The starting design is a nanobody that sits against the Lj965 prophage protein of Lactobacillaceae, using all three CDR loops and part of its framework.

Target sequence: MDKLQLTDKQAHTLIHCLKNVLDTHSKTLSNGDRGKFTLESTRVENVPQYFQVDYMYDVDDIHINLMDLKTHHTLIRINLDTKFHNNSDGKVRGHRVEVFSVAEFEAKHDSFTHIKAYPFPYDGLNDTNDFLEAMQELLDYTNVHKQNRINIVIASDLDI

Starting binder: QLQLVETGGGLVKPGGSLRLSCVVSGFTSSDATMAWVRQAPGKELEWVSSIIEDEGLTWYEDSVKGRFTISTDNAKNTLYLQMSSLKPEDTAVYYCARFGNDFLKDREEHWGQGTQVTVSS

Numbering runs sequentially along each chain, not by an antibody scheme. CDR1 reaches the target's K36 and H72, while CDR2 covers a hydrophobic patch at its Y50 and L69. CDR3 spreads over a more polar surface that includes target R34, Q52, D54 and N65. All structures and binding effects here are computed, not measured. Each trial is compared with the baseline, the best design so far.

## Trial 1: W59Y

The binder's W59, in CDR2, rests on target Y50 and L69. With W59Y, the complex is predicted to form far less readily. No reliable pose emerges, but the smaller ring may cover this patch less well.

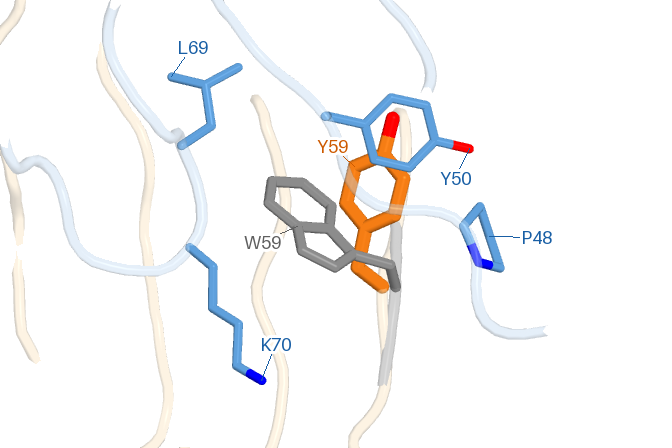
W59Y on the earlier pose near target Y50 and L69, with the old side chain gray, the new one orange and target residues blue. Only one of the repeated predictions is pictured each time, with dashes for its possible hydrogen bonds; the text counts only contacts that most of the models share.

## Trial 2: L57N

Also in CDR2, L57 leans on the target's Y50. Relative to the baseline, L57N makes the nanobody a far poorer predicted binder. Its placement becomes uncertain, plausibly because a polar amide is a poor substitute for leucine against an aromatic ring.

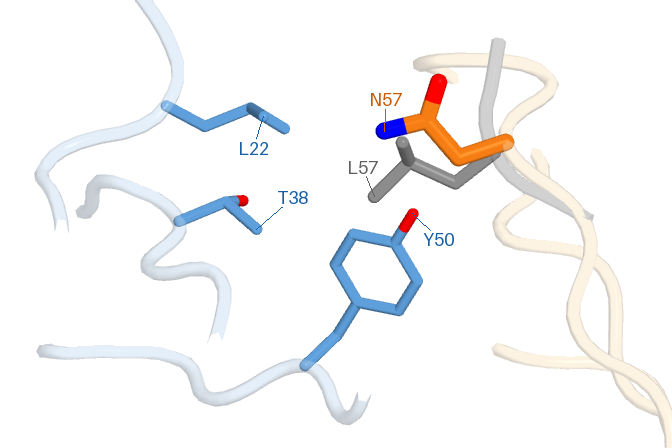
L57N laid onto the earlier pose, near target L22, T38 and Y50.

## Trial 3: D102Y

In CDR3, D102 forms a salt bridge with target R34. Predicted affinity for the D102Y variant drops sharply. There is no dependable pose to inspect, though losing the charge pair and adding bulk could both contribute.

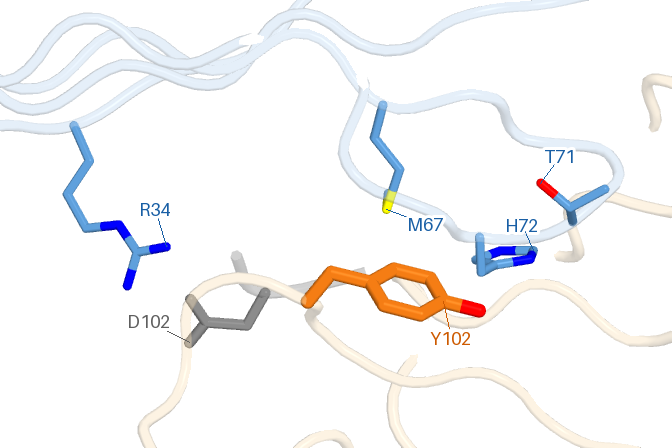
D102Y laid onto the earlier pose, near target R34, M67 and H72.

## Trial 4: E55S

E55 in CDR2 sits near another negative charge, the target's D23. With E55S, binding is expected to stay about level with the baseline. Serine makes no lasting target contact, while the binder's D54 picks up a salt bridge with target K36. The repulsion apparently costs little, and E55 stays.

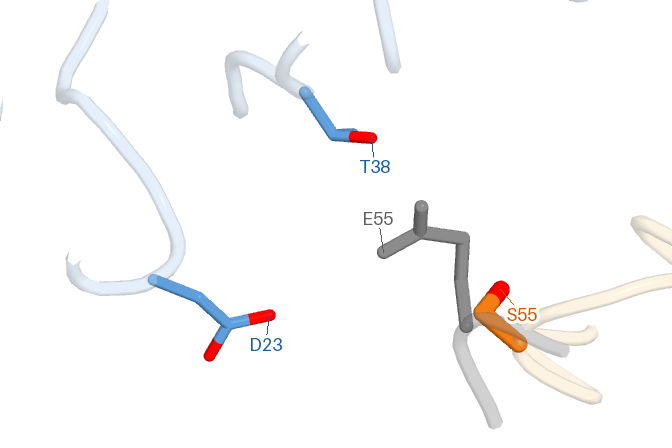
E55S beside target D23 and T38.

## Trial 5: F99Y

F99 in CDR3 lies against target H72. After F99Y, the modelled complex forms more readily. Tyrosine keeps that contact, and further along the loop D106 gains a salt bridge with target R77 and packing against T113. The hydroxyl has no evident target partner, so it may act through the loop's position. F99Y joins the baseline.

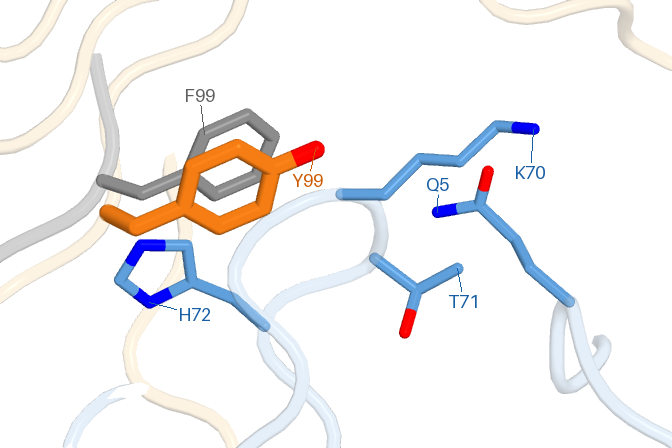
F99Y beside target K70, T71 and H72.

## Trial 6: D106E

CDR3's D106 now pairs with target R77 and touches F112, T113 and I115. D106E gives a predicted binder roughly equivalent to the baseline. The longer acid gives up target R77 and F112 but hydrogen-bonds to the backbone of H114, perhaps an even trade. The baseline is unchanged.

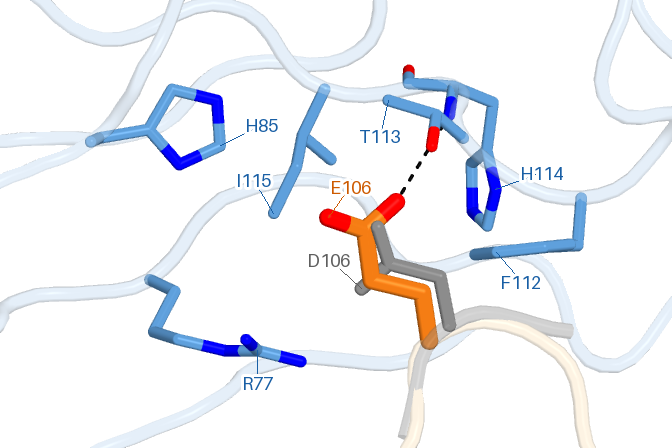
D106E among target R77, F112, T113, H114 and I115.

## Trial 7: G100P/D106E

This trial combines two CDR3 changes: G100 only grazes target H72, while D106 holds its salt bridge with target R77. Predicted affinity for G100P/D106E goes up.

E106 now keeps target R77 and F112 and hydrogen-bonds to T74. The binder's N101 gains backbone hydrogen bonds with target K36 and Q52, and its E55 bonds to target T38. Since D106E alone is neutral, proline seems to make the difference, perhaps by stiffening the loop, though it may need the glutamate. Both changes carry forward.

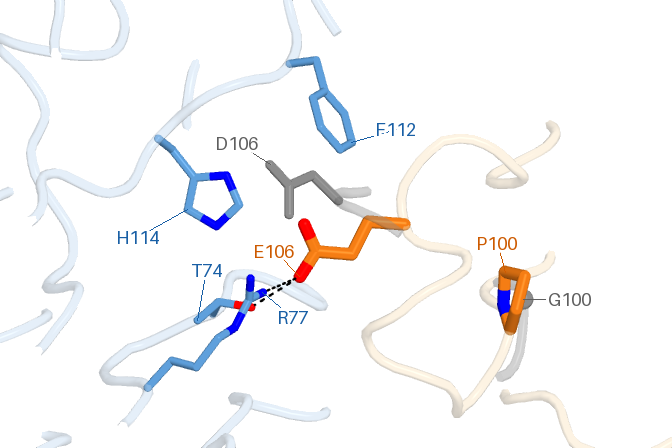
G100P/D106E, with the old binder laid onto the new pose, near target T74, R77, F112 and H114.

## Trial 8: D31Y

D31 in CDR1 makes a salt bridge with target K36. With D31Y, binding is expected to fall far below the baseline. Tyrosine rests against the lysine without offsetting its charge, and the binder's N101 loses its backbone bond to the same residue. Packing seems a poor replacement for the ion pair.

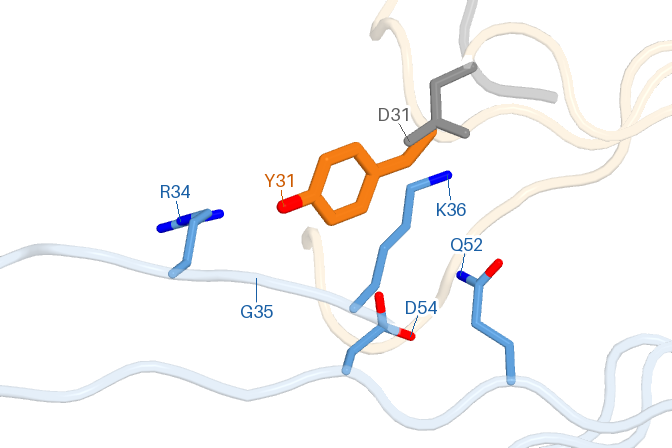
D31Y near target R34, K36 and Q52.

## Trial 9: W59Y

On the updated baseline, the binder's W59 still covers target Y50 and L69. Upon W59Y, the complex is again predicted to form much less readily. Tyrosine reaches both residues, but the pose shifts, separating binder E55 from target T38 and binder L57 from target L22. The larger indole may help seat CDR2 as a whole.

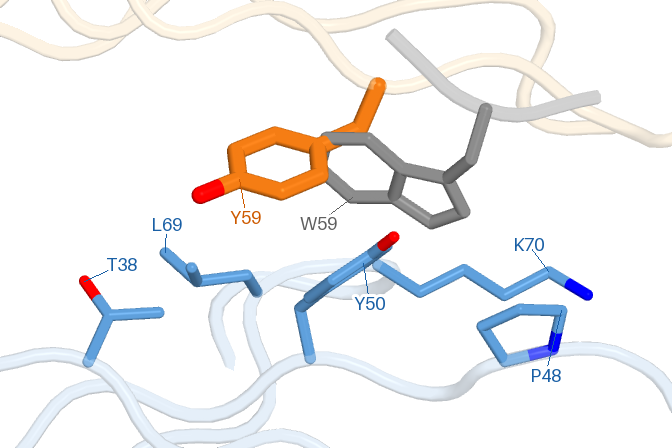
W59Y near target T38, Y50 and L69.

## Trial 10: Y99F/F103Y

In CDR3, Y99 contacts target H72, while F103 lies across target D54, M56, N65 and R77, with a backbone hydrogen bond to that aspartate. Y99F/F103Y makes a poorer predicted binder than the baseline. F99 still meets the histidine, but Y103 loses the backbone bond and the methionine contact. Undoing the helpful F99Y may explain some of the decline, so the cost of F103Y is unclear.

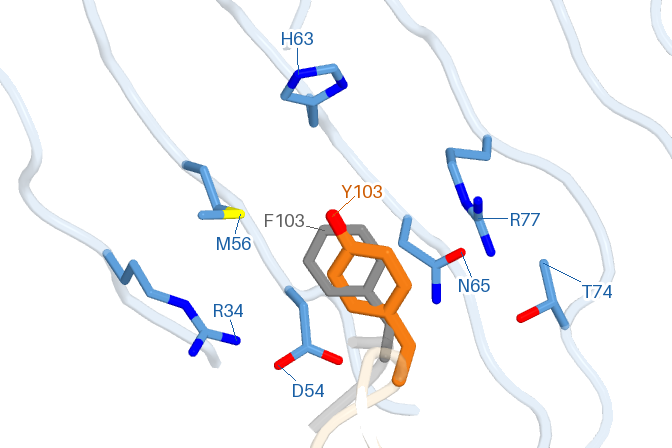
F103Y among target D54, M56, N65 and R77.

## Trial 11: F103L/E106R

Here F103 changes together with its CDR3 neighbor E106, the partner of target T74, R77 and F112. Computed affinity for F103L/E106R falls steeply. Leucine retains only target D54 and N65. Arginine still bonds to target T74 but puts a positive charge beside R77. Reduced packing and repulsion are both plausible causes, and this trial cannot separate them.

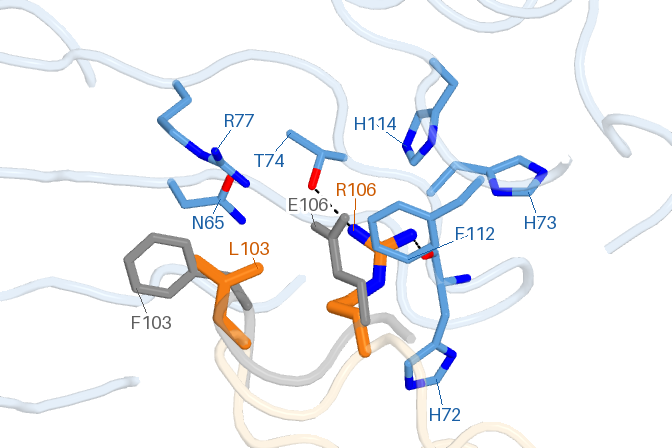
F103L/E106R near target N65, T74, R77 and F112.

## Trial 12: R107L

R107 in CDR3 rests against target F112. With R107L, binding is expected to decrease greatly from the baseline. The variant has no trustworthy pose, so contacts cannot explain the loss. Leucine would normally suit an aromatic neighbor, which suggests the trouble may lie in loop shape.

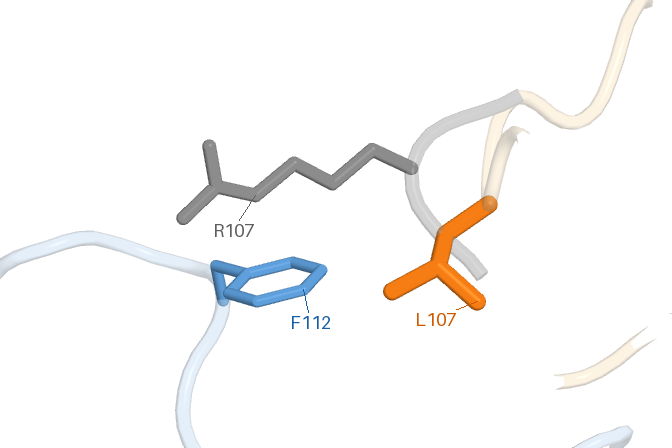
R107L beside target F112.

## Trial 13: D31Q

This change puts a neutral amide in place of CDR1's D31, the charge partner of target K36. Upon D31Q, the modelled complex forms far less readily. Glutamine scarcely reaches the lysine, and binder N101 again loses its backbone bond there. Together with D31Y, this points to a need for the negative charge.

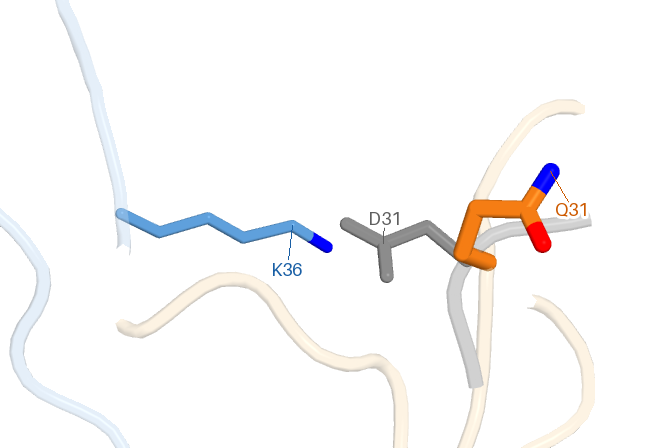
D31Q beside target K36.

## Trial 14: P100A

The binder's P100 only brushes target H72. Compared with the baseline, P100A makes a much poorer predicted binder. Alanine has no persistent target contact, and the hydrogen bonds from binder E55 to target T38 and binder N101 to target K36 disappear. Both arrived with G100P/D106E, supporting the idea that proline works by shaping the loop.

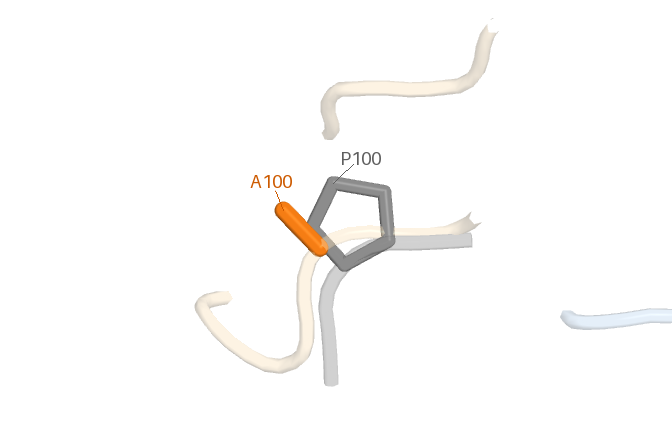
P100A, with no target residue close enough to be drawn.

## Trial 15: E55R/W59Y

In CDR2, E55 bonds to target T38 near D23, and W59 covers target Y50 and L69. Predicted affinity for E55R/W59Y goes down.

Arginine keeps the hydrogen bond, forms a salt bridge with target D23 and lies against L22 and Y50. Tyrosine moves off its patch to target V47, K70 and the backbone of P48. The loss is milder than with W59Y alone, so arginine may partly compensate, but it is not tested by itself.

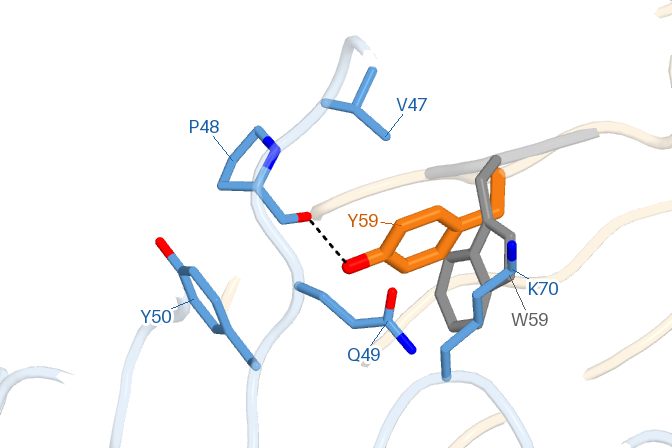
W59Y, with the old binder laid onto the new pose, near target V47, P48, Y50 and K70.

## Trial 16: W59Y/L104F

W59 in CDR2 sits on target Y50 and L69, and L104 in CDR3 touches target M56. With W59Y/L104F, binding is expected to drop far below the baseline. No convincing pose is found. W59Y alone could account for this, so we learn little about L104F.

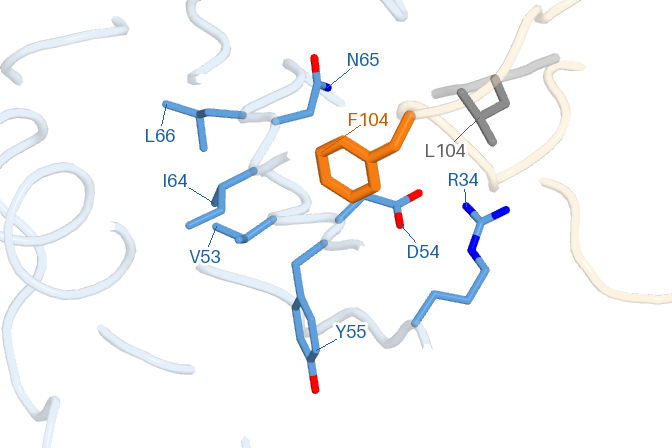
L104F laid onto the earlier pose, near target R34, D54, Y55 and N65.

## Trial 17: R107G

This change removes the side chain of binder R107, which leans on target F112. Upon R107G, the complex is predicted to form more readily. Glycine hardly meets F112, but neighboring E106 gains packing against target H73 and hydrogen bonds to H114 and the backbone of T74. Glycine's backbone freedom, which leucine lacks, may let the glutamate settle in. R107G joins the baseline.

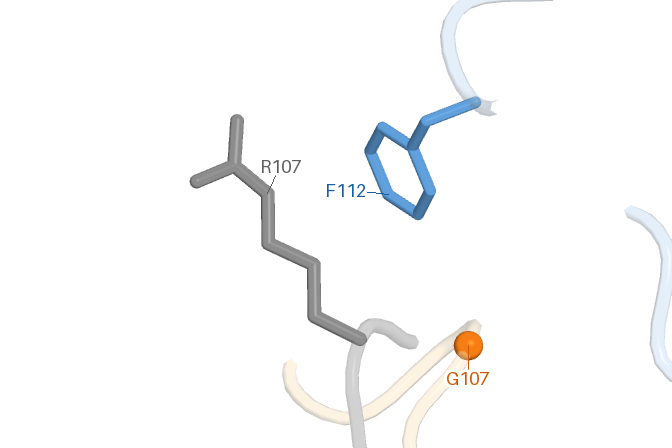
R107G beside target F112.

## Trial 18: T33Y/E106S

T33 in CDR1 touches and hydrogen-bonds to target H72, while CDR3's E106 engages target H73, T74 and H114. Against the baseline, T33Y/E106S makes a far weaker predicted binder. Tyrosine contacts target H72 and L69, bonding to the latter's backbone, but serine holds no steady contact. Binder N101 also loses its bonds to target K36, Q52 and H72. Added bulk at 33, lost reach at 106, or both could be responsible.

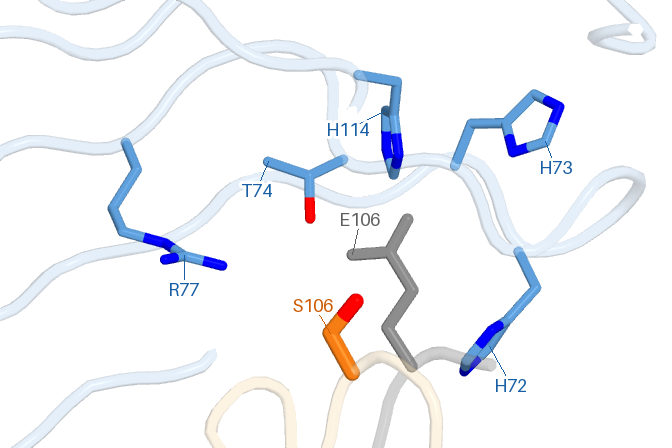
E106S near target H73, T74, R77 and H114.

## What this target wants

The best design overall comes from trial 17. It carries F99Y/G100P/D106E/R107G, all in CDR3, and is predicted to bind far better than the start, with a confidently modelled interface.

Final binder: QLQLVETGGGLVKPGGSLRLSCVVSGFTSSDATMAWVRQAPGKELEWVSSIIEDEGLTWYEDSVKGRFTISTDNAKNTLYLQMSSLKPEDTAVYYCARYPNDFLKEGEEHWGQGTQVTVSS

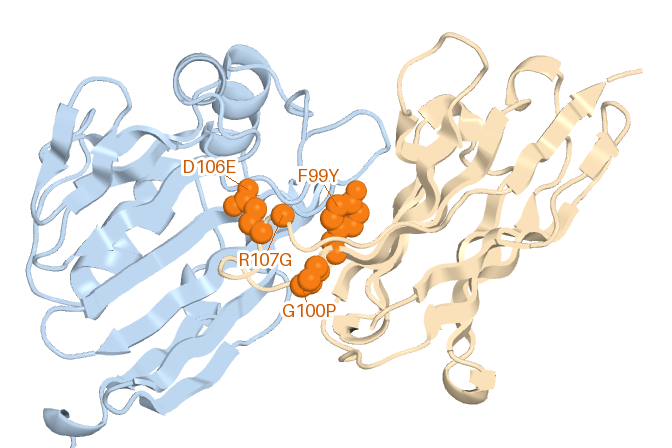
The final complex, with the target pale blue, the binder pale orange and side chains that differ from the start as orange spheres.

The predictions favor acids at binder positions 31 and 102, facing the target's K36 and R34. They also favor hydrophobic cover from binder L57 and W59 over target L22, Y50 and L69. Around target H72, the best design keeps a small T33, an aromatic Y99 and a hydrogen-bonding N101. Its F103 spans target D54, M56, N65 and R77, and its long, acidic E106 reaches target T74 and H114. Loop shape seems to matter too: proline at 100 and glycine at 107 are preferred although they hardly touch the target.

The same predictions argue against removing the acid at 31 or 102, making 57 polar, shrinking W59 to tyrosine, or placing alanine at 100 or leucine at 107. Bulk at 33, replacements for F103, and arginine or serine at 106 also look unfavorable, though less certainly, because each is tried only alongside another change.